An antibody Fv against a DUF1971 domain-containing protein

The target was a DUF1971 domain-containing protein from Pseudovibrio japonicus, and the binder was an antibody Fv, one heavy and one light variable domain. Structures and outcomes alike came from computation: each verdict below reflects how a prediction model saw the interface, and nothing was measured at the bench. Residues are numbered sequentially along each chain, not by an antibody scheme.

Target sequence: MPLLDLKLPDGVVKYSTTKEFSEGSFPKALERDHSTKPGVWGVLCVTSGSVVFHDVKLNETREIQTGEKQVILPETLHSARASKDARFFVEFYSANQEQPKGAAEEGA

Starting design: VH: EVQLVESGGGLVKPGGSLKLSCAASGFIYDSDPMSWVRQTPEKRLEWVAMIIEAFHLEYYPDSVKGRFTISRDNAKNTLYLQMSSLRSEDTAMYYCAREVNAEDKVYWGQGTLVTVSS VL: DIQMTQSPASQSASLGESVTITCLASQTINDDLAWYQQKPGKSPQLLIYAADNLQDGVPSRFSGSGSGTKFSFKISSLQAEDFVSYYCQQYYSTVYTFGGGTKLEIK

Co-folded model of the target and the binder:
Amino acid sequence: MPLLDLKLPDGVVKYSTTKEFSEGSFPKALERDHSTKPGVWGVLCVTSGSVVFHDVKLNETREIQTGEKQVILPETLHSARASKDARFFVEFYSANQEQPKGAAEEGA
Amino acid sequence: EVQLVESGGGLVKPGGSLKLSCAASGFIYDSDPMSWVRQTPEKRLEWVAMIIEAFHLEYYPDSVKGRFTISRDNAKNTLYLQMSSLRSEDTAMYYCAREVNAEDKVYWGQGTLVTVSS
Amino acid sequence: DIQMTQSPASQSASLGESVTITCLASQTINDDLAWYQQKPGKSPQLLIYAADNLQDGVPSRFSGSGSGTKFSFKISSLQAEDFVSYYCQQYYSTVYTFGGGTKLEIK
């Protein structure tokens, strides 16, 4: 399944949004293959430059351009590398009441 | 400059629990990975927990998974390690470590000693 | 977990000599390899990241090389303060692992 075709499932709700990252401020540990929590989806939002995203299970790579978004599946190994001029942030979604106590669900 | 100061170490019996703290004396981005690293009496270094708060991620090696929990209290600027079901092989100096992505640096505390003995 | 095999466990050398320490990874870790120095009674200090990048303030007599599964760390023209312990560490996975360490002793 191409990365572009991934969609958030019905019934998930945004509970958190990161600050905006640059290439220099993004955690190095997450530039390499890593897995995320069960039941948690991400949406990578690129606001400047580009980000190369790779999903290990799908064996798919996508360069996400300015103004584009990428759905990140839970529990799969993936990696992201930003261009020098990139700005981007990540939104986190889960099914209702499965997240850490209270805050993002109420603030979204 | 950020300083990291660990506390909460001590003597505990096998099967017991202990909670370590790491107080930071400066600003720490919630996207900076923070970790606990232990050094055994044999001088082996073992990474035992990592948290990336901005991404709601925690990671553990198999040796401590299910027994140790890393957490962070941003209001208190403090990192924690909750240890349970402690074993003699958990005896070590426990260090708090912070990766500073923008600087390509890792900062370490001075360590706190945990001894698990009958 | 990715196993890091570091050799030798100890090495004797004289001032002004060169030494090389090797780490082998159980799978490819690309260039995601750090080298640490640890002085007695102190916490580890990062010397080299990404296999061959010297941390700011690290003397040029220290160098690293390698990629994939085999990595080398070299100290040229050994100084008295270099006779301490060294560790490799992979950060390719989110479960970091260290080599067993190398204690460098003066002859």

The starting design was modelled as resting mostly on its heavy chain. In CDR-H2, heavy F55 sat among target F21, F26, P27, L30, V90 and F92, a greasy patch. Next to it, heavy H56 touched target Y15, S16 and F92 and hydrogen-bonded to S16, while its backbone bonded to K37. Heavy E58 formed a salt bridge with target K37, and heavy I52 and L57 both reached L30. From CDR-H1, heavy S31 met target F21 and heavy P33 met P27. In CDR-H3, heavy N101 lay against target S25, F26 and P27. The light chain's main contribution was a salt bridge from light D32 to target R32. This was the first reference.

The first design carried the mutations heavy S31→R, F55→A and H56→D. It ranked worse than the reference, which stayed in place. The model gave no trustworthy placement, so new contacts could not be read. Alanine is far smaller than phenylalanine and would probably have left much of the greasy patch uncovered, though three mutations came together.

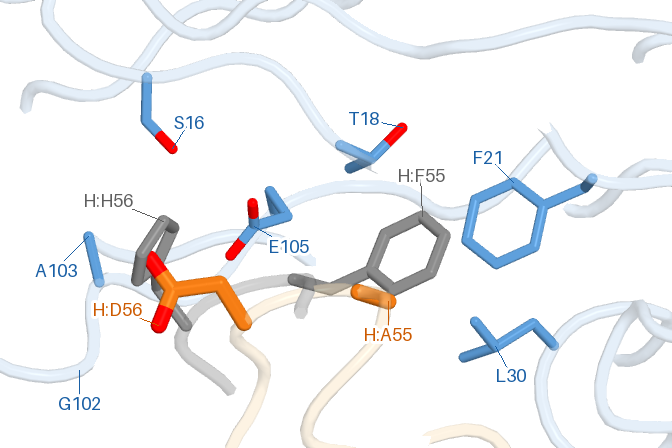
Heavy F55→A and H56→D, old side chains gray and new ones orange, with target residues including S16, F21 and L30 in blue. Dashes in these pictures mark polar contacts in a single prediction; some don't hold up in repeat predictions, and the text doesn't count them.

Heavy Y29→Q, heavy F55→Q and light D32→Q were combined next. Predicted binding was weaker, and the reference was kept. Again the placement was too uncertain to compare contacts. Glutamine is polar where heavy F55 had met mostly hydrophobic target residues, and it is uncharged where light D32 had paired with target R32; either change may have hurt.

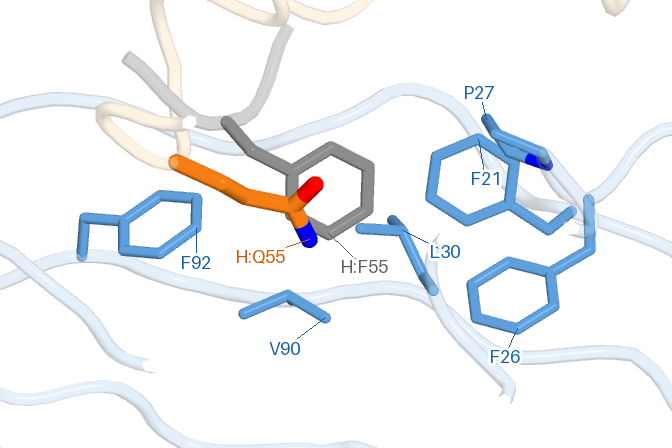
Heavy F55→Q beside target F21, F26, P27, L30, V90 and F92.

The following design took heavy F55→L, H56→N and A102→S. It was expected to be a weaker binder, so nothing was carried forward. No reliable pose emerged here either. Leucine is hydrophobic but lacks the aromatic ring of heavy F55, which may have mattered against target F21, F26 and F92; the other two mutations could have contributed.

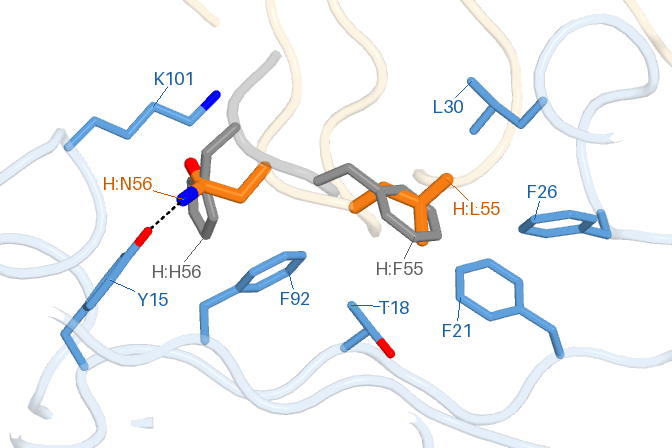
Heavy F55→L and H56→N near target Y15, F21, F26, L30 and F92.

Heavy L57→V in CDR-H2 was paired with light Y96→D in CDR-L3. This design was predicted to strengthen binding by a large margin and became the reference, with both mutations kept. The pose shifted. Heavy V57 moved from target L30 to H34, heavy D32 gained a salt bridge with K19, and heavy H56 exchanged its bonds to S16 and K37 for one to Y15. Light D96 made no lasting contact. The contacts do not explain so large a gain, nor say which mutation drove it.

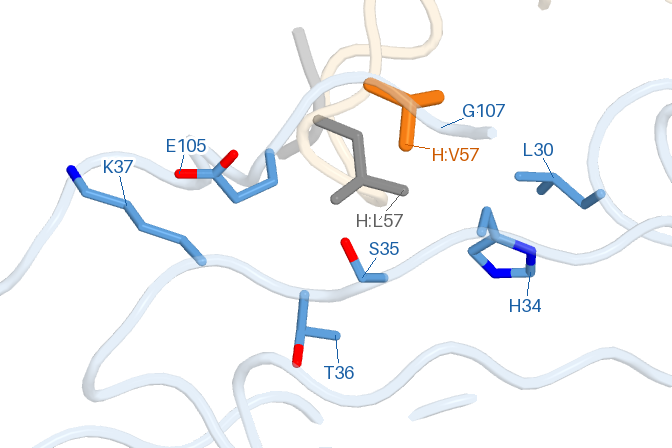
Heavy L57→V with target L30, H34, S35 and K37.

From there, heavy E53→Q and N101→P were tried. The design ranked about level with the reference, and neither mutation was kept. Heavy P101 settled against target S25 and P27, where N101 had only brushed G24 and S25, but the salt bridge between heavy D32 and target K19 disappeared. The gain and the loss may have offset each other.

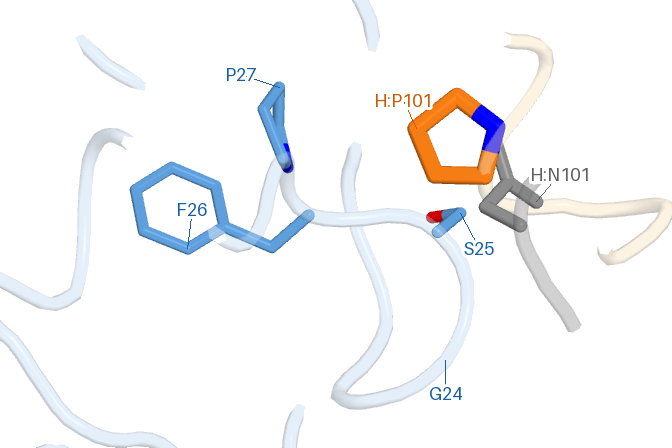
Heavy N101→P beside target G24, S25, F26 and P27.

Heavy H56→I came with light Y92→Q and T94→I. Predicted binding was weaker, and the reference stood. Heavy I56 actually gained contact with target K37, V40 and F92, plus a backbone bond to K37, but gave up the side-chain bond to Y15. Elsewhere, heavy P33 left target P27 and light T94 left A29. With gains and losses on both chains, the contacts do not settle the cause.

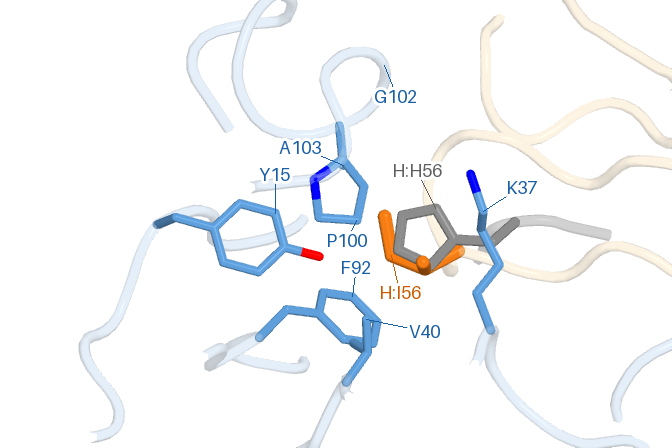
Heavy H56→I among target Y15, K37, V40 and F92.

Heavy H56→F and N101→P made up the next design. It was predicted to bind about as well as the reference and was not carried forward. Heavy F56 spread over target Y15, K37, V40 and F92, and heavy P101 reached S25, F26 and P27. The salt bridge from heavy D32 to target K19 was lost, which may have cancelled part of the benefit.

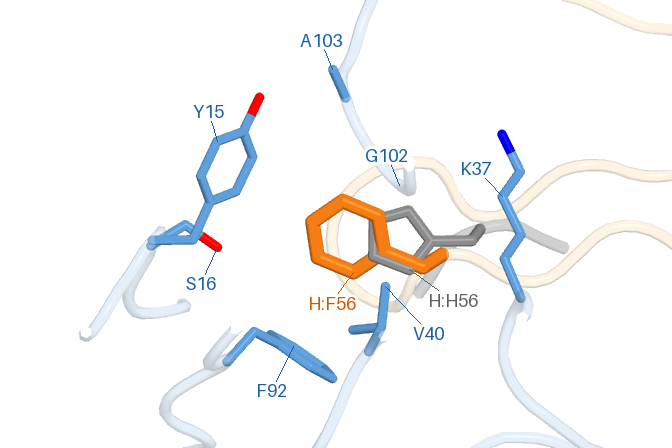
Heavy H56→F with target Y15, S16, K37, V40 and F92.

With heavy E53→Q and Y59→Q, the design ranked worse, and the reference was unchanged. Heavy Y59 had rested on target A29; the smaller, non-aromatic Q59 held nothing there, and Q53 lost a slight touch on target K101. In this setting, no new contact made up for what was lost.

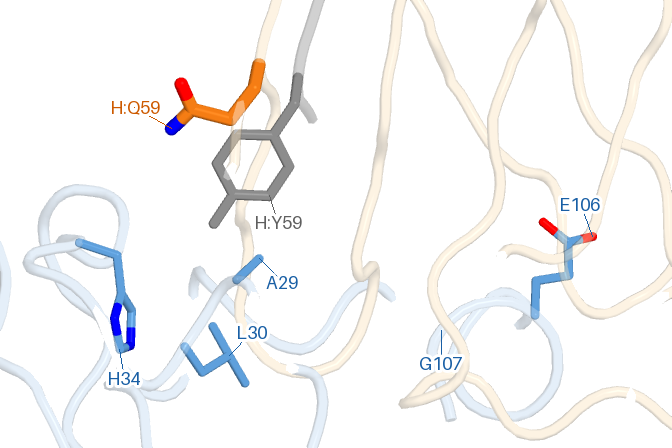
Heavy Y59→Q near target A29, L30 and H34.

Heavy F55→L was tried again, now with Y59→F. This was expected to be a much weaker binder and was dropped. Heavy F59 kept target A29 and added L30 and H34, whereas L55 held only F21, L30 and F92, losing T18, F26 and V90. The smaller side chain at 55 is the likelier cause, though the pair was not separated.

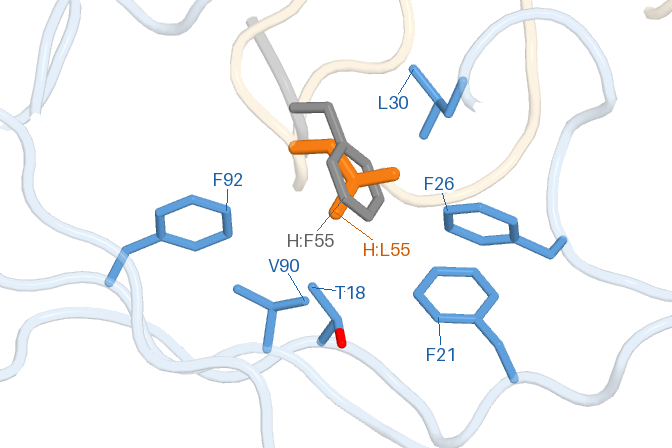
Heavy F55→L beside target T18, F21, F26, L30, V90 and F92.

Heavy H56→F, Y59→Q and N101→P were then brought together. Binding was predicted to be stronger, and all three mutations entered the new reference. Heavy F56 covered target Y15, K37, V40, F92, P100 and A103, and P101 lay on S25, F26 and P27. The earlier design with only F56 and P101 had merely drawn level, so Q59 appears to have helped in this company, even though it made only light contact with target D33 and H34.

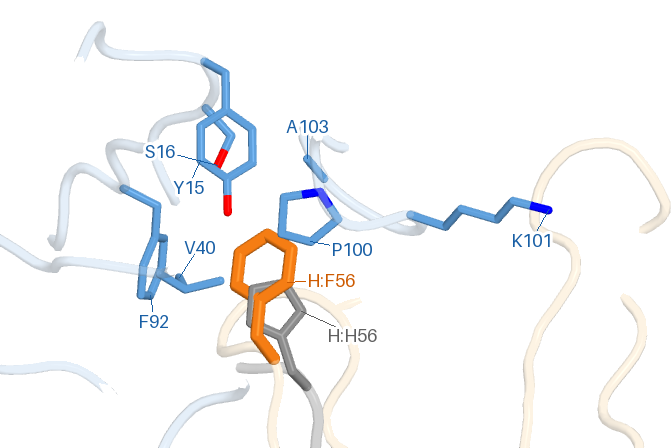
Heavy H56→F with target Y15, V40, F92, P100 and A103.

The next set was heavy P33→D, heavy F55→Y and light Y91→R. Predicted binding was much weaker, and the reference held. The model offered no dependable pose. Light R91 would have brought positive charge to where light Y91 had met target K28, and heavy D33 would have put a charge against target P27; either may have done harm, as may the added polarity at heavy 55.

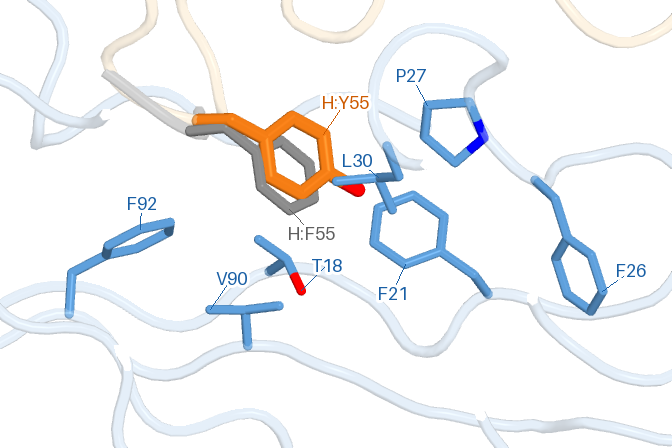
Heavy F55→Y near target F21, F26, P27, L30 and F92.

Heavy I52→L, heavy Q59→N and light Y92→W followed. The design ranked far worse and was set aside. Heavy L52 kept the same target partners, P27 and L30. The shorter N59 no longer reached D33 or H34, and light W92 lost its backbone bond to target R32. Those losses may have counted, but the pose also moved and no single mutation can be blamed.

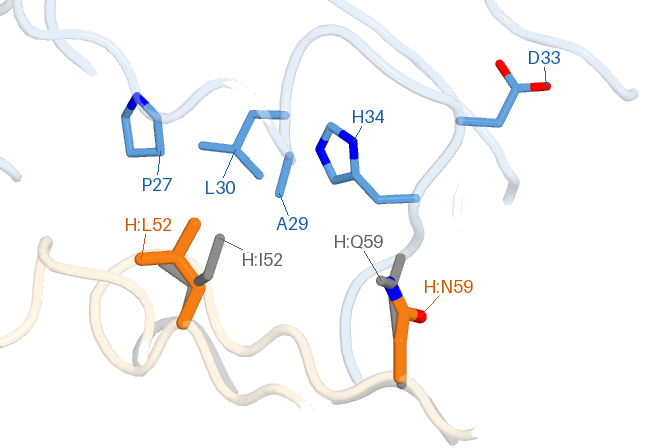
Heavy I52→L and Q59→N with target P27, L30, D33 and H34.

Heavy Y29→E, E53→Q and F56→Y were introduced together. The design was predicted to bind more strongly than the reference and replaced it, with all three mutations retained. Heavy Y56 kept every contact of F56 and added a hydrogen bond to target S16, while Q53 gained one to the backbone of G102. Heavy E29 only grazed target K19. The added polar bonds probably helped, though the three were not tested apart.

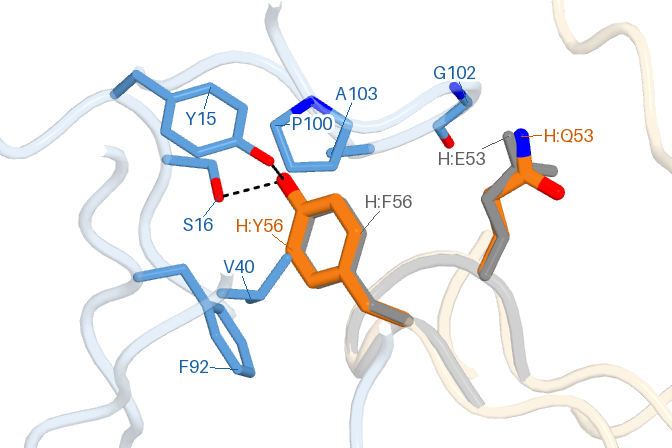
Heavy F56→Y and E53→Q with target Y15, S16, F92, G102 and A103.

Against this reference, heavy S31→H, Y56→L and A102→S were combined. The result was expected to be a much weaker binder, and none was kept. Heavy H31 gained a hydrogen bond to target K19, and S102 still met S25. Heavy L56, however, kept only K37 and V40 and lost both hydrogen bonds, so losing the aromatic ring and its polar group is the likeliest cause.

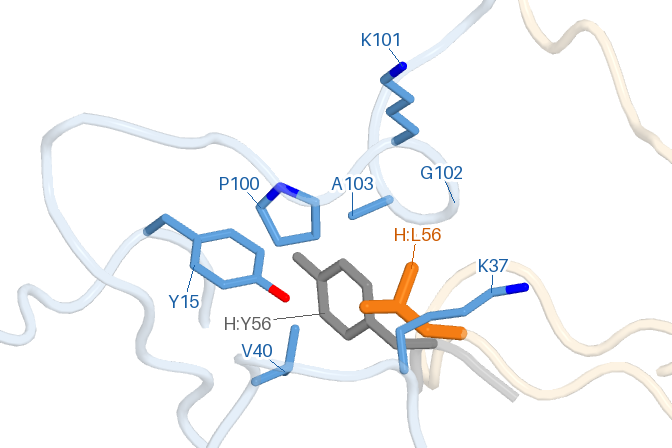
Heavy Y56→L near target Y15, K37, V40, P100 and A103.

Heavy Q53→D and Y56→D were joined by light Y91→V. Predicted binding fell sharply, and the reference remained. Heavy D56 formed a salt bridge with target K37 but lost its other partners there, and D53 lost G102. Light V91 had little hold on target K28 and no backbone bond to R32. One new charge pair apparently could not repay so many losses.

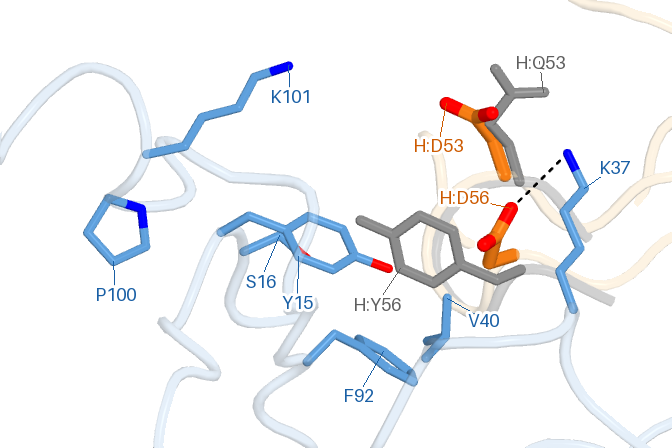
Heavy Y56→D and Q53→D with target Y15, S16, K37, F92 and P100.

Heavy Y56→F and V57→L reversed two earlier mutations. The design ranked worse, and neither was adopted. Heavy F56 lost the hydrogen bond to target S16, the backbone bond to K37, and contact with V40 and A103. Heavy L57 still met target H34. Phenylalanine's missing hydroxyl may explain part of the drop, but V57→L could also have contributed.

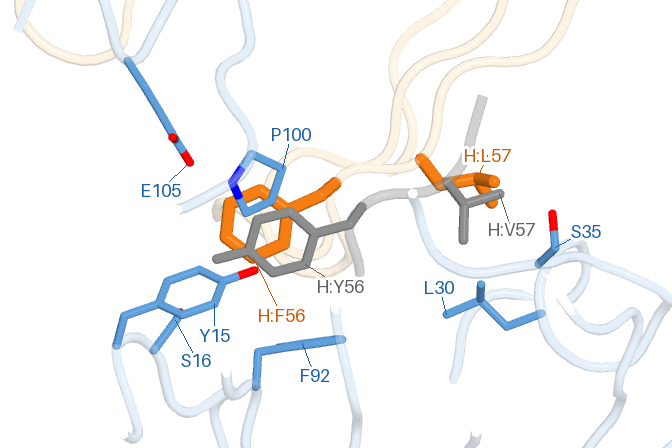
Heavy Y56→F and V57→L beside target Y15, S16, L30, F92 and P100.

Heavy Q59→Y and P101→L were combined with light S93→W. Predicted binding was much weaker, and the reference was retained. Heavy Y59 exchanged its bond to the D33 backbone for one to A29, and L101 kept target P27 but lost S25. Light W93 added contact with target R32, while light T94 lost its bond to D33. The contacts do not single out one culprit.

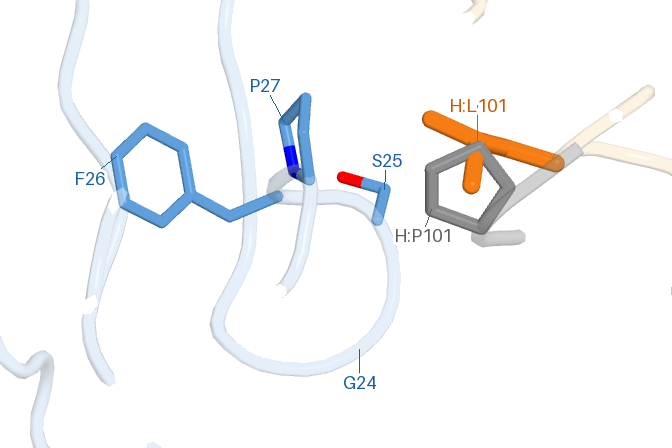
Heavy P101→L with target G24, S25, F26 and P27.

The best design was therefore the one completed by heavy Y29→E, E53→Q and F56→Y, and it was predicted to bind far more strongly than the start.

Final design: VH: EVQLVESGGGLVKPGGSLKLSCAASGFIEDSDPMSWVRQTPEKRLEWVAMIIQAFYVEQYPDSVKGRFTISRDNAKNTLYLQMSSLRSEDTAMYYCAREVPAEDKVYWGQGTLVTVSS VL: DIQMTQSPASQSASLGESVTITCLASQTINDDLAWYQQKPGKSPQLLIYAADNLQDGVPSRFSGSGSGTKFSFKISSLQAEDFVSYYCQQYYSTVDTFGGGTKLEIK

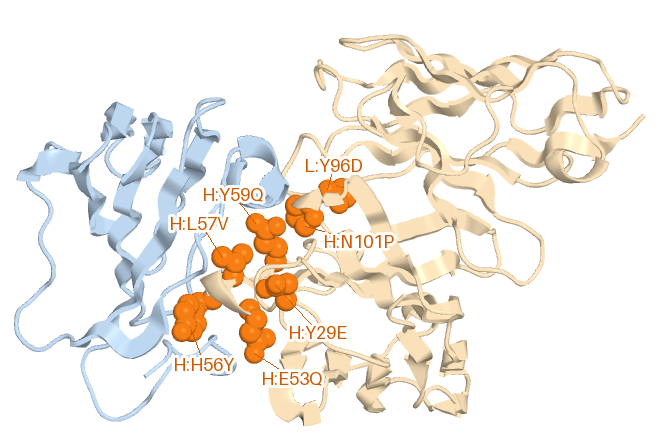
The whole final complex, target pale blue and binder pale orange, with side chains that differ from the start as orange spheres.

Taken together, the predictions favored a heavy-chain anchor in CDR-H2. Position 55 wanted phenylalanine against target F21, F26, L30, V90 and F92: every design with alanine, glutamine, leucine or tyrosine there ranked worse, though always alongside other mutations. Position 56 favored a broad aromatic, and tyrosine, which also bonded to target S16, did best; aspartate, asparagine, isoleucine and leucine all appeared in weaker designs. Around these, valine at 57, glutamine at 53 and 59, and glutamate at 58 for target K37 belonged to the best design. Glutamine at 53 or 59 was not a reliable gain by itself, since its value seemed to depend on its neighbors. In CDR-H3, proline at 101 suited target S25 and P27, and small alanine at 102 was never bettered by serine.

On the light chain, the best model used acidic D32 and D96 against target K28 and R32, with CDR-L3 adding Y91 and bonds to R32 and D33. The predictions advised against trimming or adding polarity at heavy 55, giving up the aromatic ring at heavy 56, and placing arginine or valine at light 91. Bulky tryptophan at light 92 or 93 also appeared only in much weaker designs, although its own effect was never isolated.